Engineer: The target is a ribosomal protein L7/L12 C-terminal domain-containing protein from Nocardiopsis.

Target sequence: MAGLFGRSPKIPRDVVPLTEDAIAQARELVRQGKQINAVKVIREQSGMGLAEAKAMADALREGRQVPVAPAPGMSLADRVRRLRGEDRIADAVRLVATETGMTEAEAALFIEHLA

Starting nanobody, numbered sequentially: QVQLVESGGGLVQPGGRLRLSCAASGFTLSGANVQWYRQSPGTERELVAAIFSGNGKTDYGDSVKGRFTISRDNAKTTVYLEMNSLKPEDTATYYCSALRGGKLYWGRGTQVTVSS

Structure prediction before any mutation:
Amino acid sequence: MAGLFGRSPKIPRDVVPLTEDAIAQARELVRQGKQINAVKVIREQSGMGLAEAKAMADALREGRQVPVAPAPGMSLADRVRRLRGEDRIADAVRLVATETGMTEAEAALFIEHLA
Amino acid sequence: QVQLVESGGGLVQPGGRLRLSCAASGFTLSGANVQWYRQSPGTERELVAAIFSGNGKTDYGDSVKGRFTISRDNAKTTVYLEMNSLKPEDTATYYCSALRGGKLYWGRGTQVTVSS
């Protein structure tokens, strides 16, 4: 057995991307151990099929990336909040430093004080 | 010693406008990454707008996009927040902050109240 219940299936290539809100809701439910509820949220918010929603919920449980619907004009702060919610703090620091030209130390301070 | 001082707050009717100013002493804002935050009682402080020194880009909170504009006057070392189409929901204490030299500096805040 590889991992908790073996390897999760790959996310199907033609799944509907999720909004950041749907991802956040599903990820929180997965963190609480409520995997079935996470699958339900994914299906309701995206309309994707059960197999696809299960694969996406499994990806979230395993910390893998899922397709994200691009938000038109998504702000830097929102992109940082997304990465922070995925526990990808180093990626958020690099994003801020790259996008703004500030140092990584300053980027960390910006991220720390962003709600 | 670095100090940030906000000004321009006050009472305004819904639909009104205000311009907030943030001035610094002890350093130049032209080299700083400057942000405006706001906080209402009982809520977390939220980012309103930011202007970044390295590329001149700006960023805005969703609730203020299209209504607020951040800008800077490097000759006077001042950063502004132009607030148009103000709503009661914009009522808050507004804080200027600056990232420079690896440190984060805060002003004491200026009150904005939008009410009939």
């Amino acid at each position: 057995m590889a991992g908790l219940f073996g390897r999760s299936p790959k996310i199907p290539r033609d799944v509907v991307p999720l909004t950041e809100d749907a991802i956040a809701q599903a990820r929180e439910l997965v963190r609480q151990g409520k995997q079935i509820n996470a699958v339900k949220v994914i299906r309701e918010q995206s309309g994707m099929g059960l197999a696809e929603a299960k694969a996406m919920a499994d990806a979230l449980r395993e910390g893998r990336q899922v397709p994200v619907a691009p938000a038109p004009g998504m702000s830097l702060a929102d992109r940082v909040r997304r990465l922070r919610g995925e526990d990808r703090i180093a990626d958020a620091v690099r994003l801020v430093a790259t996008e703004t030209g500030m140092t990584e130390a300053e980027a960390a301070l910006f991220i720390e004080h962003l709600a | 010693q670095v100090q940030l001082v906000e000004s321009g707050g006050g009472l305004v009717q819904p639909g009104g406008r205000l311009r907030l100013s943030c001035a610094a002493s002890g350093f130049t804002l032209s080299g700083a990454n400057v942000q405006w935050y706001r906080q209402s009682p009982g809520t977390e402080r939220e980012l309103v707008a930011a202007i970044f020194s390295g590329n001149g880009k700006t960023d805005y909170g969703d609730s203020v996009k299209g209504r607020f504009t951040i800008s800077r006057d490097n000759a006077k070392t001042t950063v502004y927040l132009e607030m148009n189409s103000l709503k009661p929901e914009d009522t808050a204490t507004y804080y200027c902050s600056a990232l420079r030299g690896g440190k984060l500096y805060w002003g004491r805040g200026t009150q904005v109240t939008v009410s009939s």

Analyst: Every structure and outcome here is computed rather than measured.

Engineer: The first variant combines Gly54Ile, Asn55Ser and Leu99Glu. The binder's Gly54 and Asn55 hydrogen-bond to the target's backbone at Thr100 and Glu99, while Leu99 contacts target Met102, Glu106, Leu109 and Phe110. What happens?

Analyst: Predicted affinity is far lower, with no reliable pose. A charge may suit that largely hydrophobic patch poorly, though the edits cannot be separated.

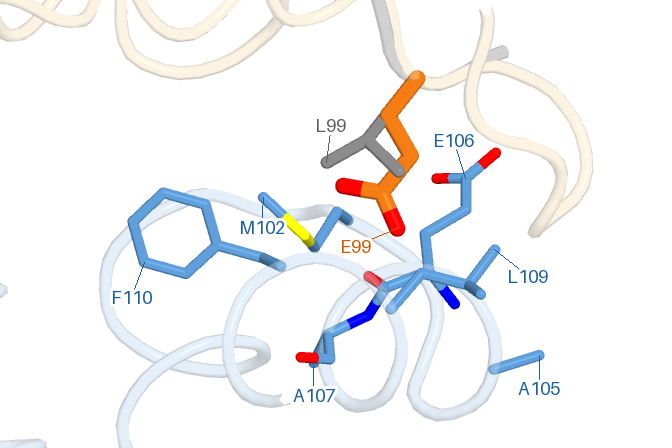
Leu99Glu overlaid on the reference pose, old side chain gray and new orange, with target residues including Met102 and Phe110 in blue. Throughout, dashed lines are the polar contacts of just the one model drawn; the text counts only contacts that most of the models share.

Engineer: And Gly54Leu with Leu99Gln, at two of those sites?

Analyst: A large predicted loss, again without a dependable pose. Even a neutral polar residue may be a poor substitute for Leu99, but Leu54 could share the blame.

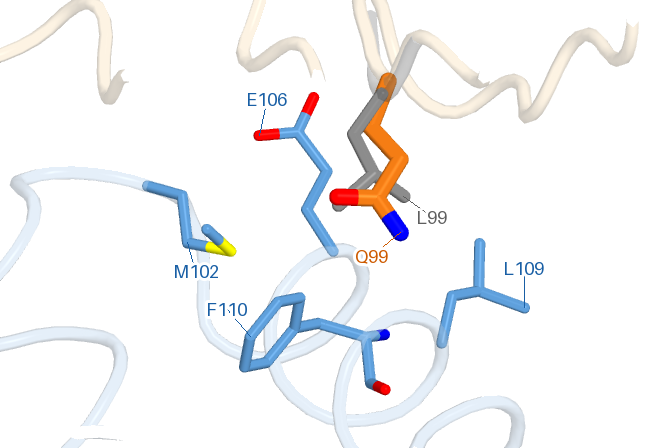
Leu99Gln overlaid on the reference pose, near target Met102, Leu109 and Phe110.

Engineer: What about Asp59Arg, Leu99Val and Leu104Tyr? Asp59 hydrogen-bonds to the target's backbone at Leu76 and Ala77, and Leu104 rests against target His113.

Analyst: Predicted binding is greatly reduced. Three contacting side chains change, and the placement is too uncertain to single one out.

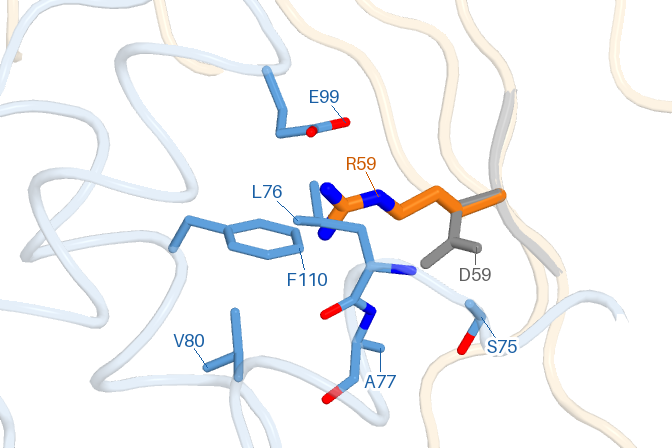
Asp59Arg overlaid on the reference pose, near target Ser75, Leu76 and Ala77.

Engineer: How do Gly54Val, Asp59Glu and Leu104Val fare, at the contacts with target Thr100, Leu76 and His113?

Analyst: They are expected to reduce affinity, and no clear pose emerges. Glutamate might be too long for aspartate's hydrogen bonds.

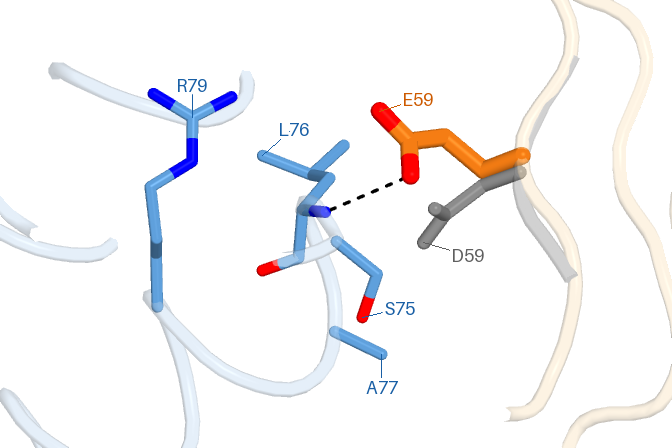
Asp59Glu beside target Ser75, Leu76, Ala77 and Arg79.

Engineer: Ser53Thr changes a residue with no consistent target contact. Does it matter?

Analyst: Predicted binding is essentially unchanged. Threonine finds no lasting contact either, and the start remains the reference.

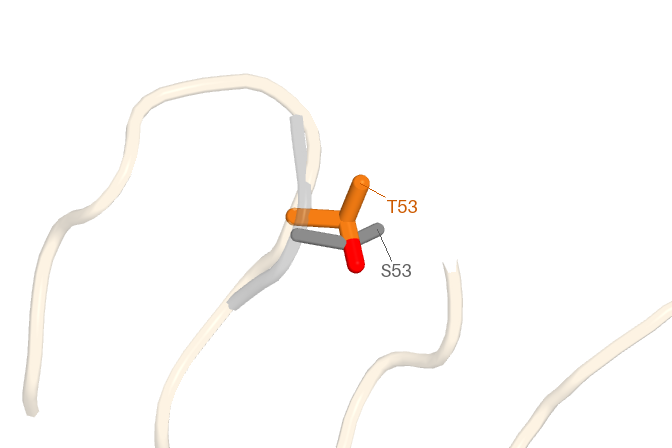
Ser53Thr, with no target residue close enough to draw.

Engineer: And Arg100Lys with Lys103Leu? The originals only graze target Glu106 and Leu109, respectively.

Analyst: Predicted affinity is about the same, so neither is kept. Lys100 still brushes Glu106 and Leu103 has no regular partner, suggesting both are peripheral.

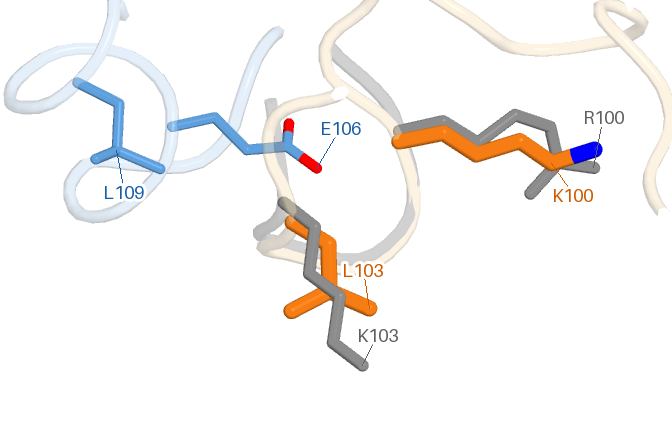
Arg100Lys and Lys103Leu with target Glu106 and Leu109.

Engineer: Next come Gly54Val and Arg100His, at the backbone bond to target Thr100 and the light contact with Glu106.

Analyst: Predicted affinity is higher, making this the reference. Val54 lies against Thr100, and binder Ser53 gains a hydrogen bond to that residue's backbone, while Asn55 loses its bond to target Glu99. His100 stays marginal, so valine seems the likelier contributor, though it isn't isolated.

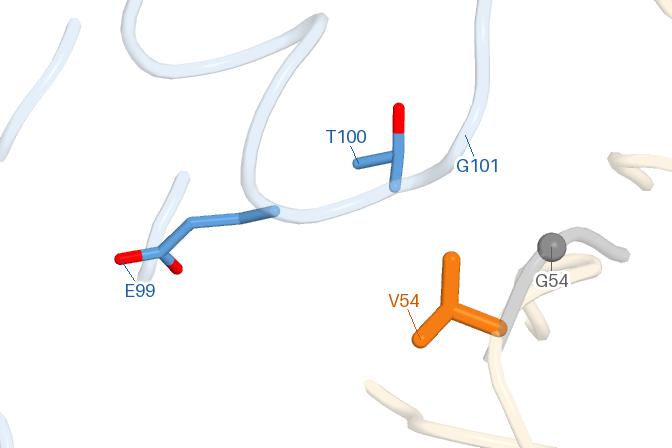
Gly54Val beside target Glu99, Thr100 and Gly101.

Engineer: What does Gly102Asp do? The glycine's backbone hydrogen-bonds to target Glu106.

Analyst: It is predicted to destabilize the complex. Aspartate bonds to target Thr103 but loses the Glu106 bond and sits near that residue's negative charge. The new contacts of binder Ser53 and Val54 also disappear. These costs may outweigh the added bond here.

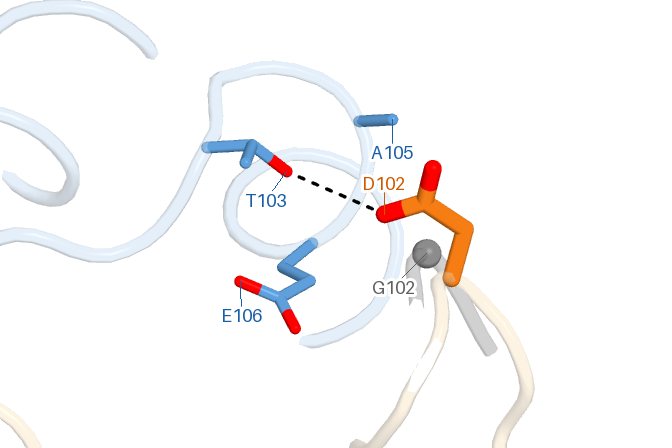
Gly102Asp with target Thr103, Ala105 and Glu106.

Engineer: And Gly102Ala, at that same backbone contact?

Analyst: Predicted binding is reduced. Alanine only skims target Ala105, Glu106 and Leu109. Both replacements lose the backbone bond, which may matter more than charge.

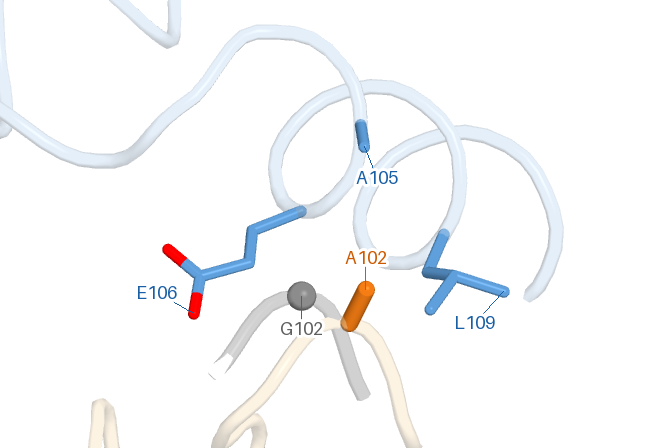
Gly102Ala with target Ala105, Glu106 and Leu109.

Engineer: What about Leu104Met, where leucine touches target His113?

Analyst: A predicted gain, and the new reference. Methionine keeps His113 and also reaches target Leu109, probably because it is longer and more flexible.

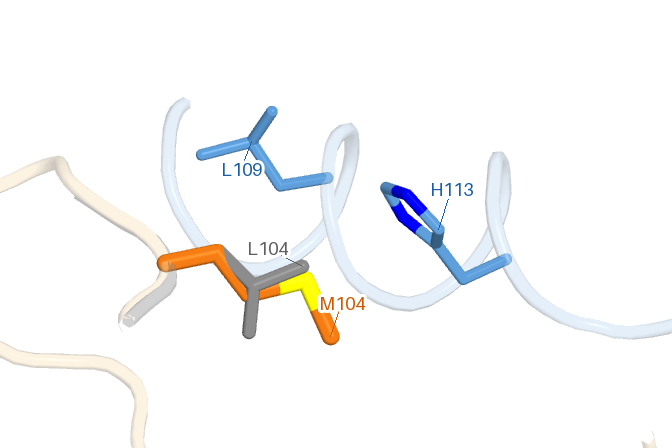
Leu104Met beside target Leu109 and His113, with the earlier binder overlaid on the new pose.

Engineer: Asp59Ile replaces the aspartate that touches target Ser75 and bonds to Leu76 and Ala77. The result?

Analyst: Predicted affinity is much lower. The binder shifts, and isoleucine retains only contact with Leu76. A carboxylate probably suits the exposed backbone amides at the start of this helix, which a hydrocarbon cannot satisfy.

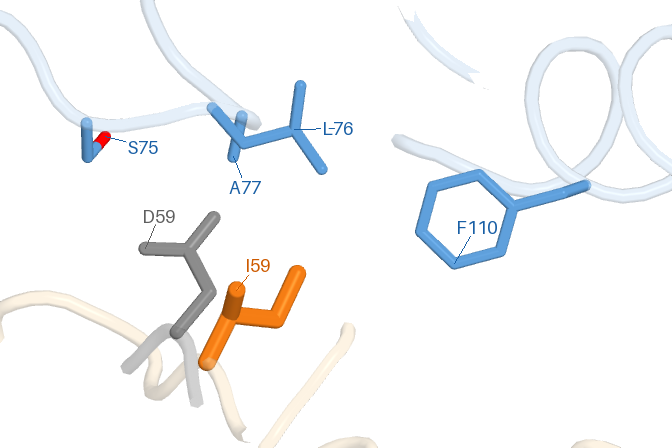
Asp59Ile with target Ser75, Leu76 and Ala77.

Engineer: Suppose Asp59Gly, at that site, comes with Phe52Leu? Phe52 nestles among target Leu76, Thr100, Met102 and Phe110.

Analyst: The pair is predicted to destabilize the complex severely, leaving no trustworthy pose. Removing both ring and carboxylate plausibly weakens two anchors.

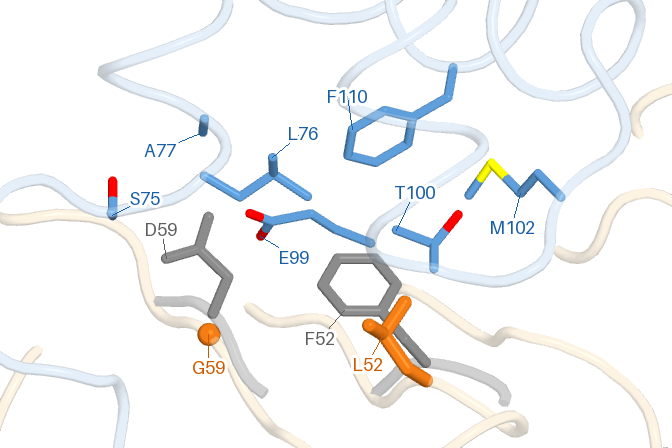
Phe52Leu and Asp59Gly overlaid on the reference pose, near target Leu76, Met102 and Phe110.

Engineer: And Phe52Leu with Asn33Gly? Asn33 touches target Thr100 and Met102.

Analyst: Predicted binding is sharply reduced, and the pose is unresolved. Both edits shrink side chains around Met102, possibly leaving it poorly covered.

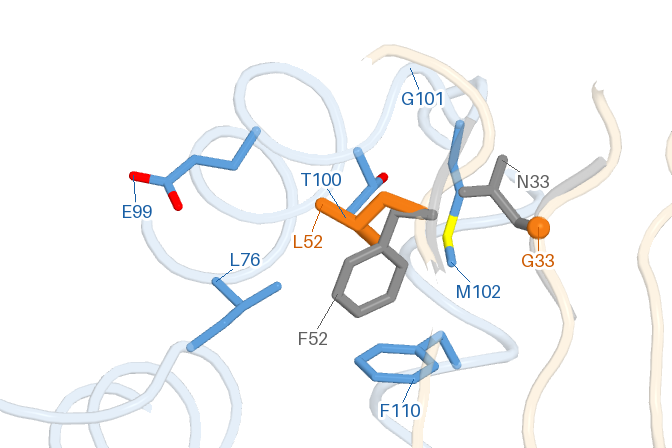
Phe52Leu and Asn33Gly overlaid on the reference pose, near target Thr100, Met102 and Phe110.

Engineer: Binder Asn55 now has no persistent target contact. What does Asn55Pro do?

Analyst: It is expected to enhance affinity and joins the reference. Proline has no regular partner either, so its contacts don't explain this. It may stiffen the CDR2 loop in a useful shape.

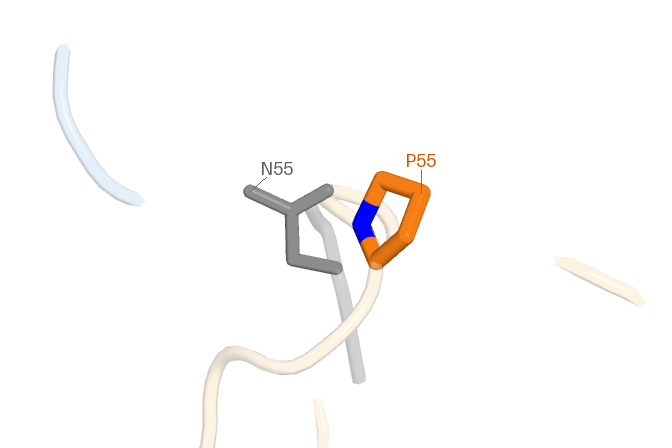
Asn55Pro, with no target residue near enough to show.

Engineer: How about Met104Tyr, where methionine meets target Leu109 and His113?

Analyst: The predicted loss is large. Tyrosine keeps both and adds target Phe110, but binder Leu99 loses Phe110 and binder Gly101 loses its backbone bond to target Glu106. The ring may crowd its neighbors out of position.

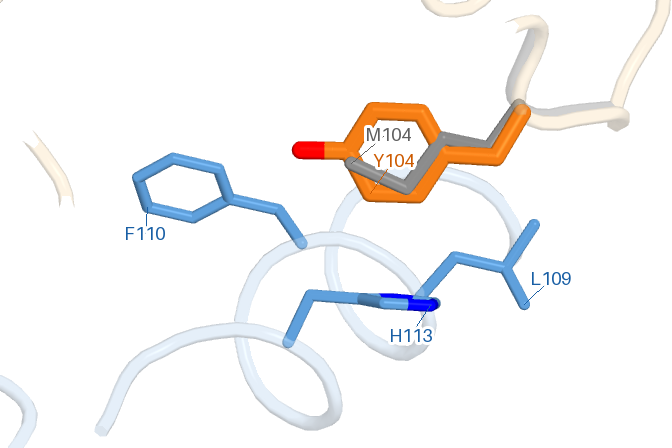
Met104Tyr with target Leu109, Phe110 and His113.

Engineer: Now Asn33His, Ser53Thr and Gly102Asp together? Their original residues touch target Met102, bond to Thr100's backbone and bond to Glu106, respectively.

Analyst: Predicted binding is improved, and all three enter the reference. His33 contacts target Gly101 as well as Met102, while Thr53 makes only glancing contact. Asp102 bonds to target Thr103, touches Ala105 and this time keeps the backbone bond to Glu106 despite their like charges. That may explain why aspartate is now accommodated, but no single edit can take credit.

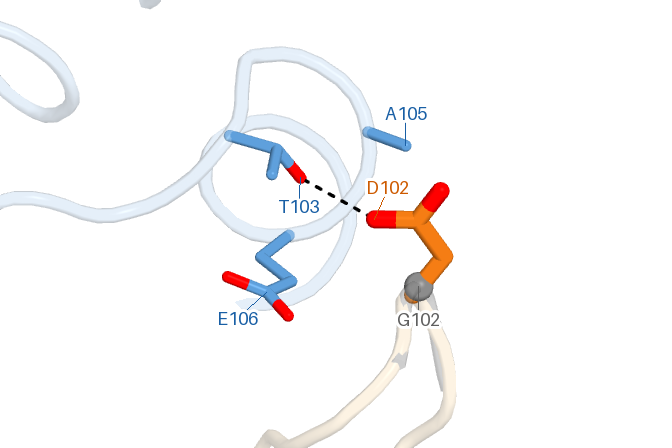
Gly102Asp beside target Thr103, Ala105 and Glu106.

Engineer: What about Asp59Leu, at the hydrogen bonds to target Leu76 and Ala77?

Analyst: Predicted affinity is lower. Leucine touches Leu76 without those bonds, and binder Phe52 loses its Leu76 contact. Hydrophobic contact again seems a poor replacement.

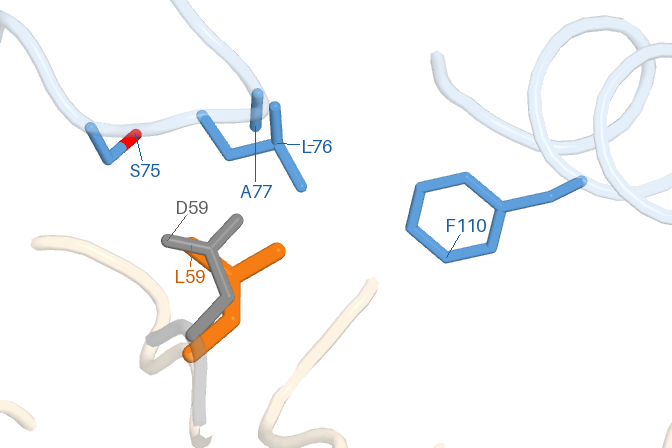
Asp59Leu with target Ser75, Leu76 and Ala77.

Engineer: And His33Tyr, Lys57Phe and Asp102Leu? His33 touches target Gly101 and Met102, Lys57 forms a salt bridge with target Glu99, and Asp102 bonds to target Thr103 and Glu106.

Analyst: They are expected to reduce affinity greatly, and no credible pose remains. Lost polar interactions could be responsible, as could tyrosine's bulk.

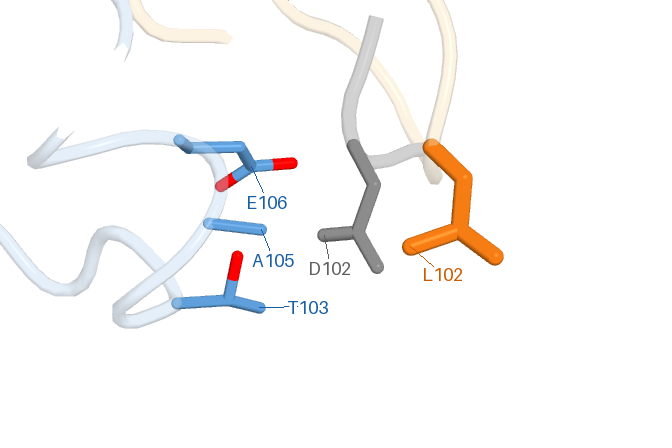
Asp102Leu overlaid on the reference pose, near target Thr103, Ala105 and Glu106.

Engineer: Which design is best overall?

Analyst: The one carrying Asn33His, Ser53Thr, Gly54Val, Asn55Pro, Arg100His, Gly102Asp and Leu104Met. Its predicted affinity is far higher than the start's, and its interface is confidently modelled.

Final sequence: QVQLVESGGGLVQPGGRLRLSCAASGFTLSGAHVQWYRQSPGTERELVAAIFTVPGKTDYGDSVKGRFTISRDNAKTTVYLEMNSLKPEDTATYYCSALHGDKMYWGRGTQVTVSS

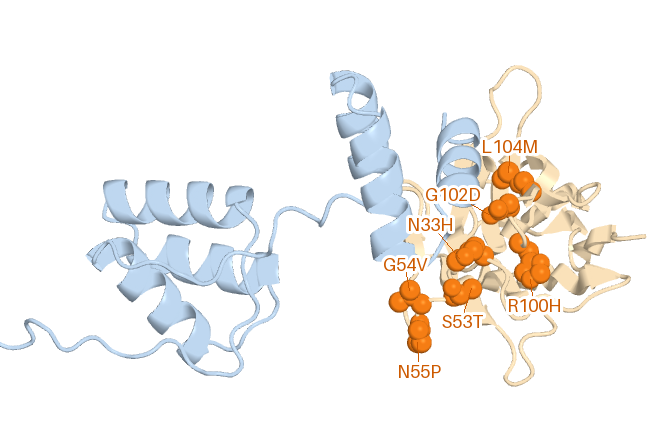
The final complex, target pale blue and binder pale orange, with side chains that differ from the start as orange spheres.

Engineer: What does this target want from a binder?

Analyst: The predictions favor hydrophobic cover for target Met102 and Phe110 from binder Phe52 and Leu99, though neither is edited alone. They also favor flexible methionine at binder position 104, against target Leu109 and His113.

Around that core, the preferred design holds polar contacts: Asp59 to the target's backbone at Leu76 and Ala77, Lys57 to target Glu99, and the backbone of binder positions 101 and 102 to target Glu106. In the binder's loops, Pro55 is favored as a single edit, while His33, Val54 and Asp102 have support only in combinations.

The predictions argue against replacing Asp59, putting polar residues at binder position 99 or tyrosine at 104, and making edits at 102 that sacrifice its backbone bond.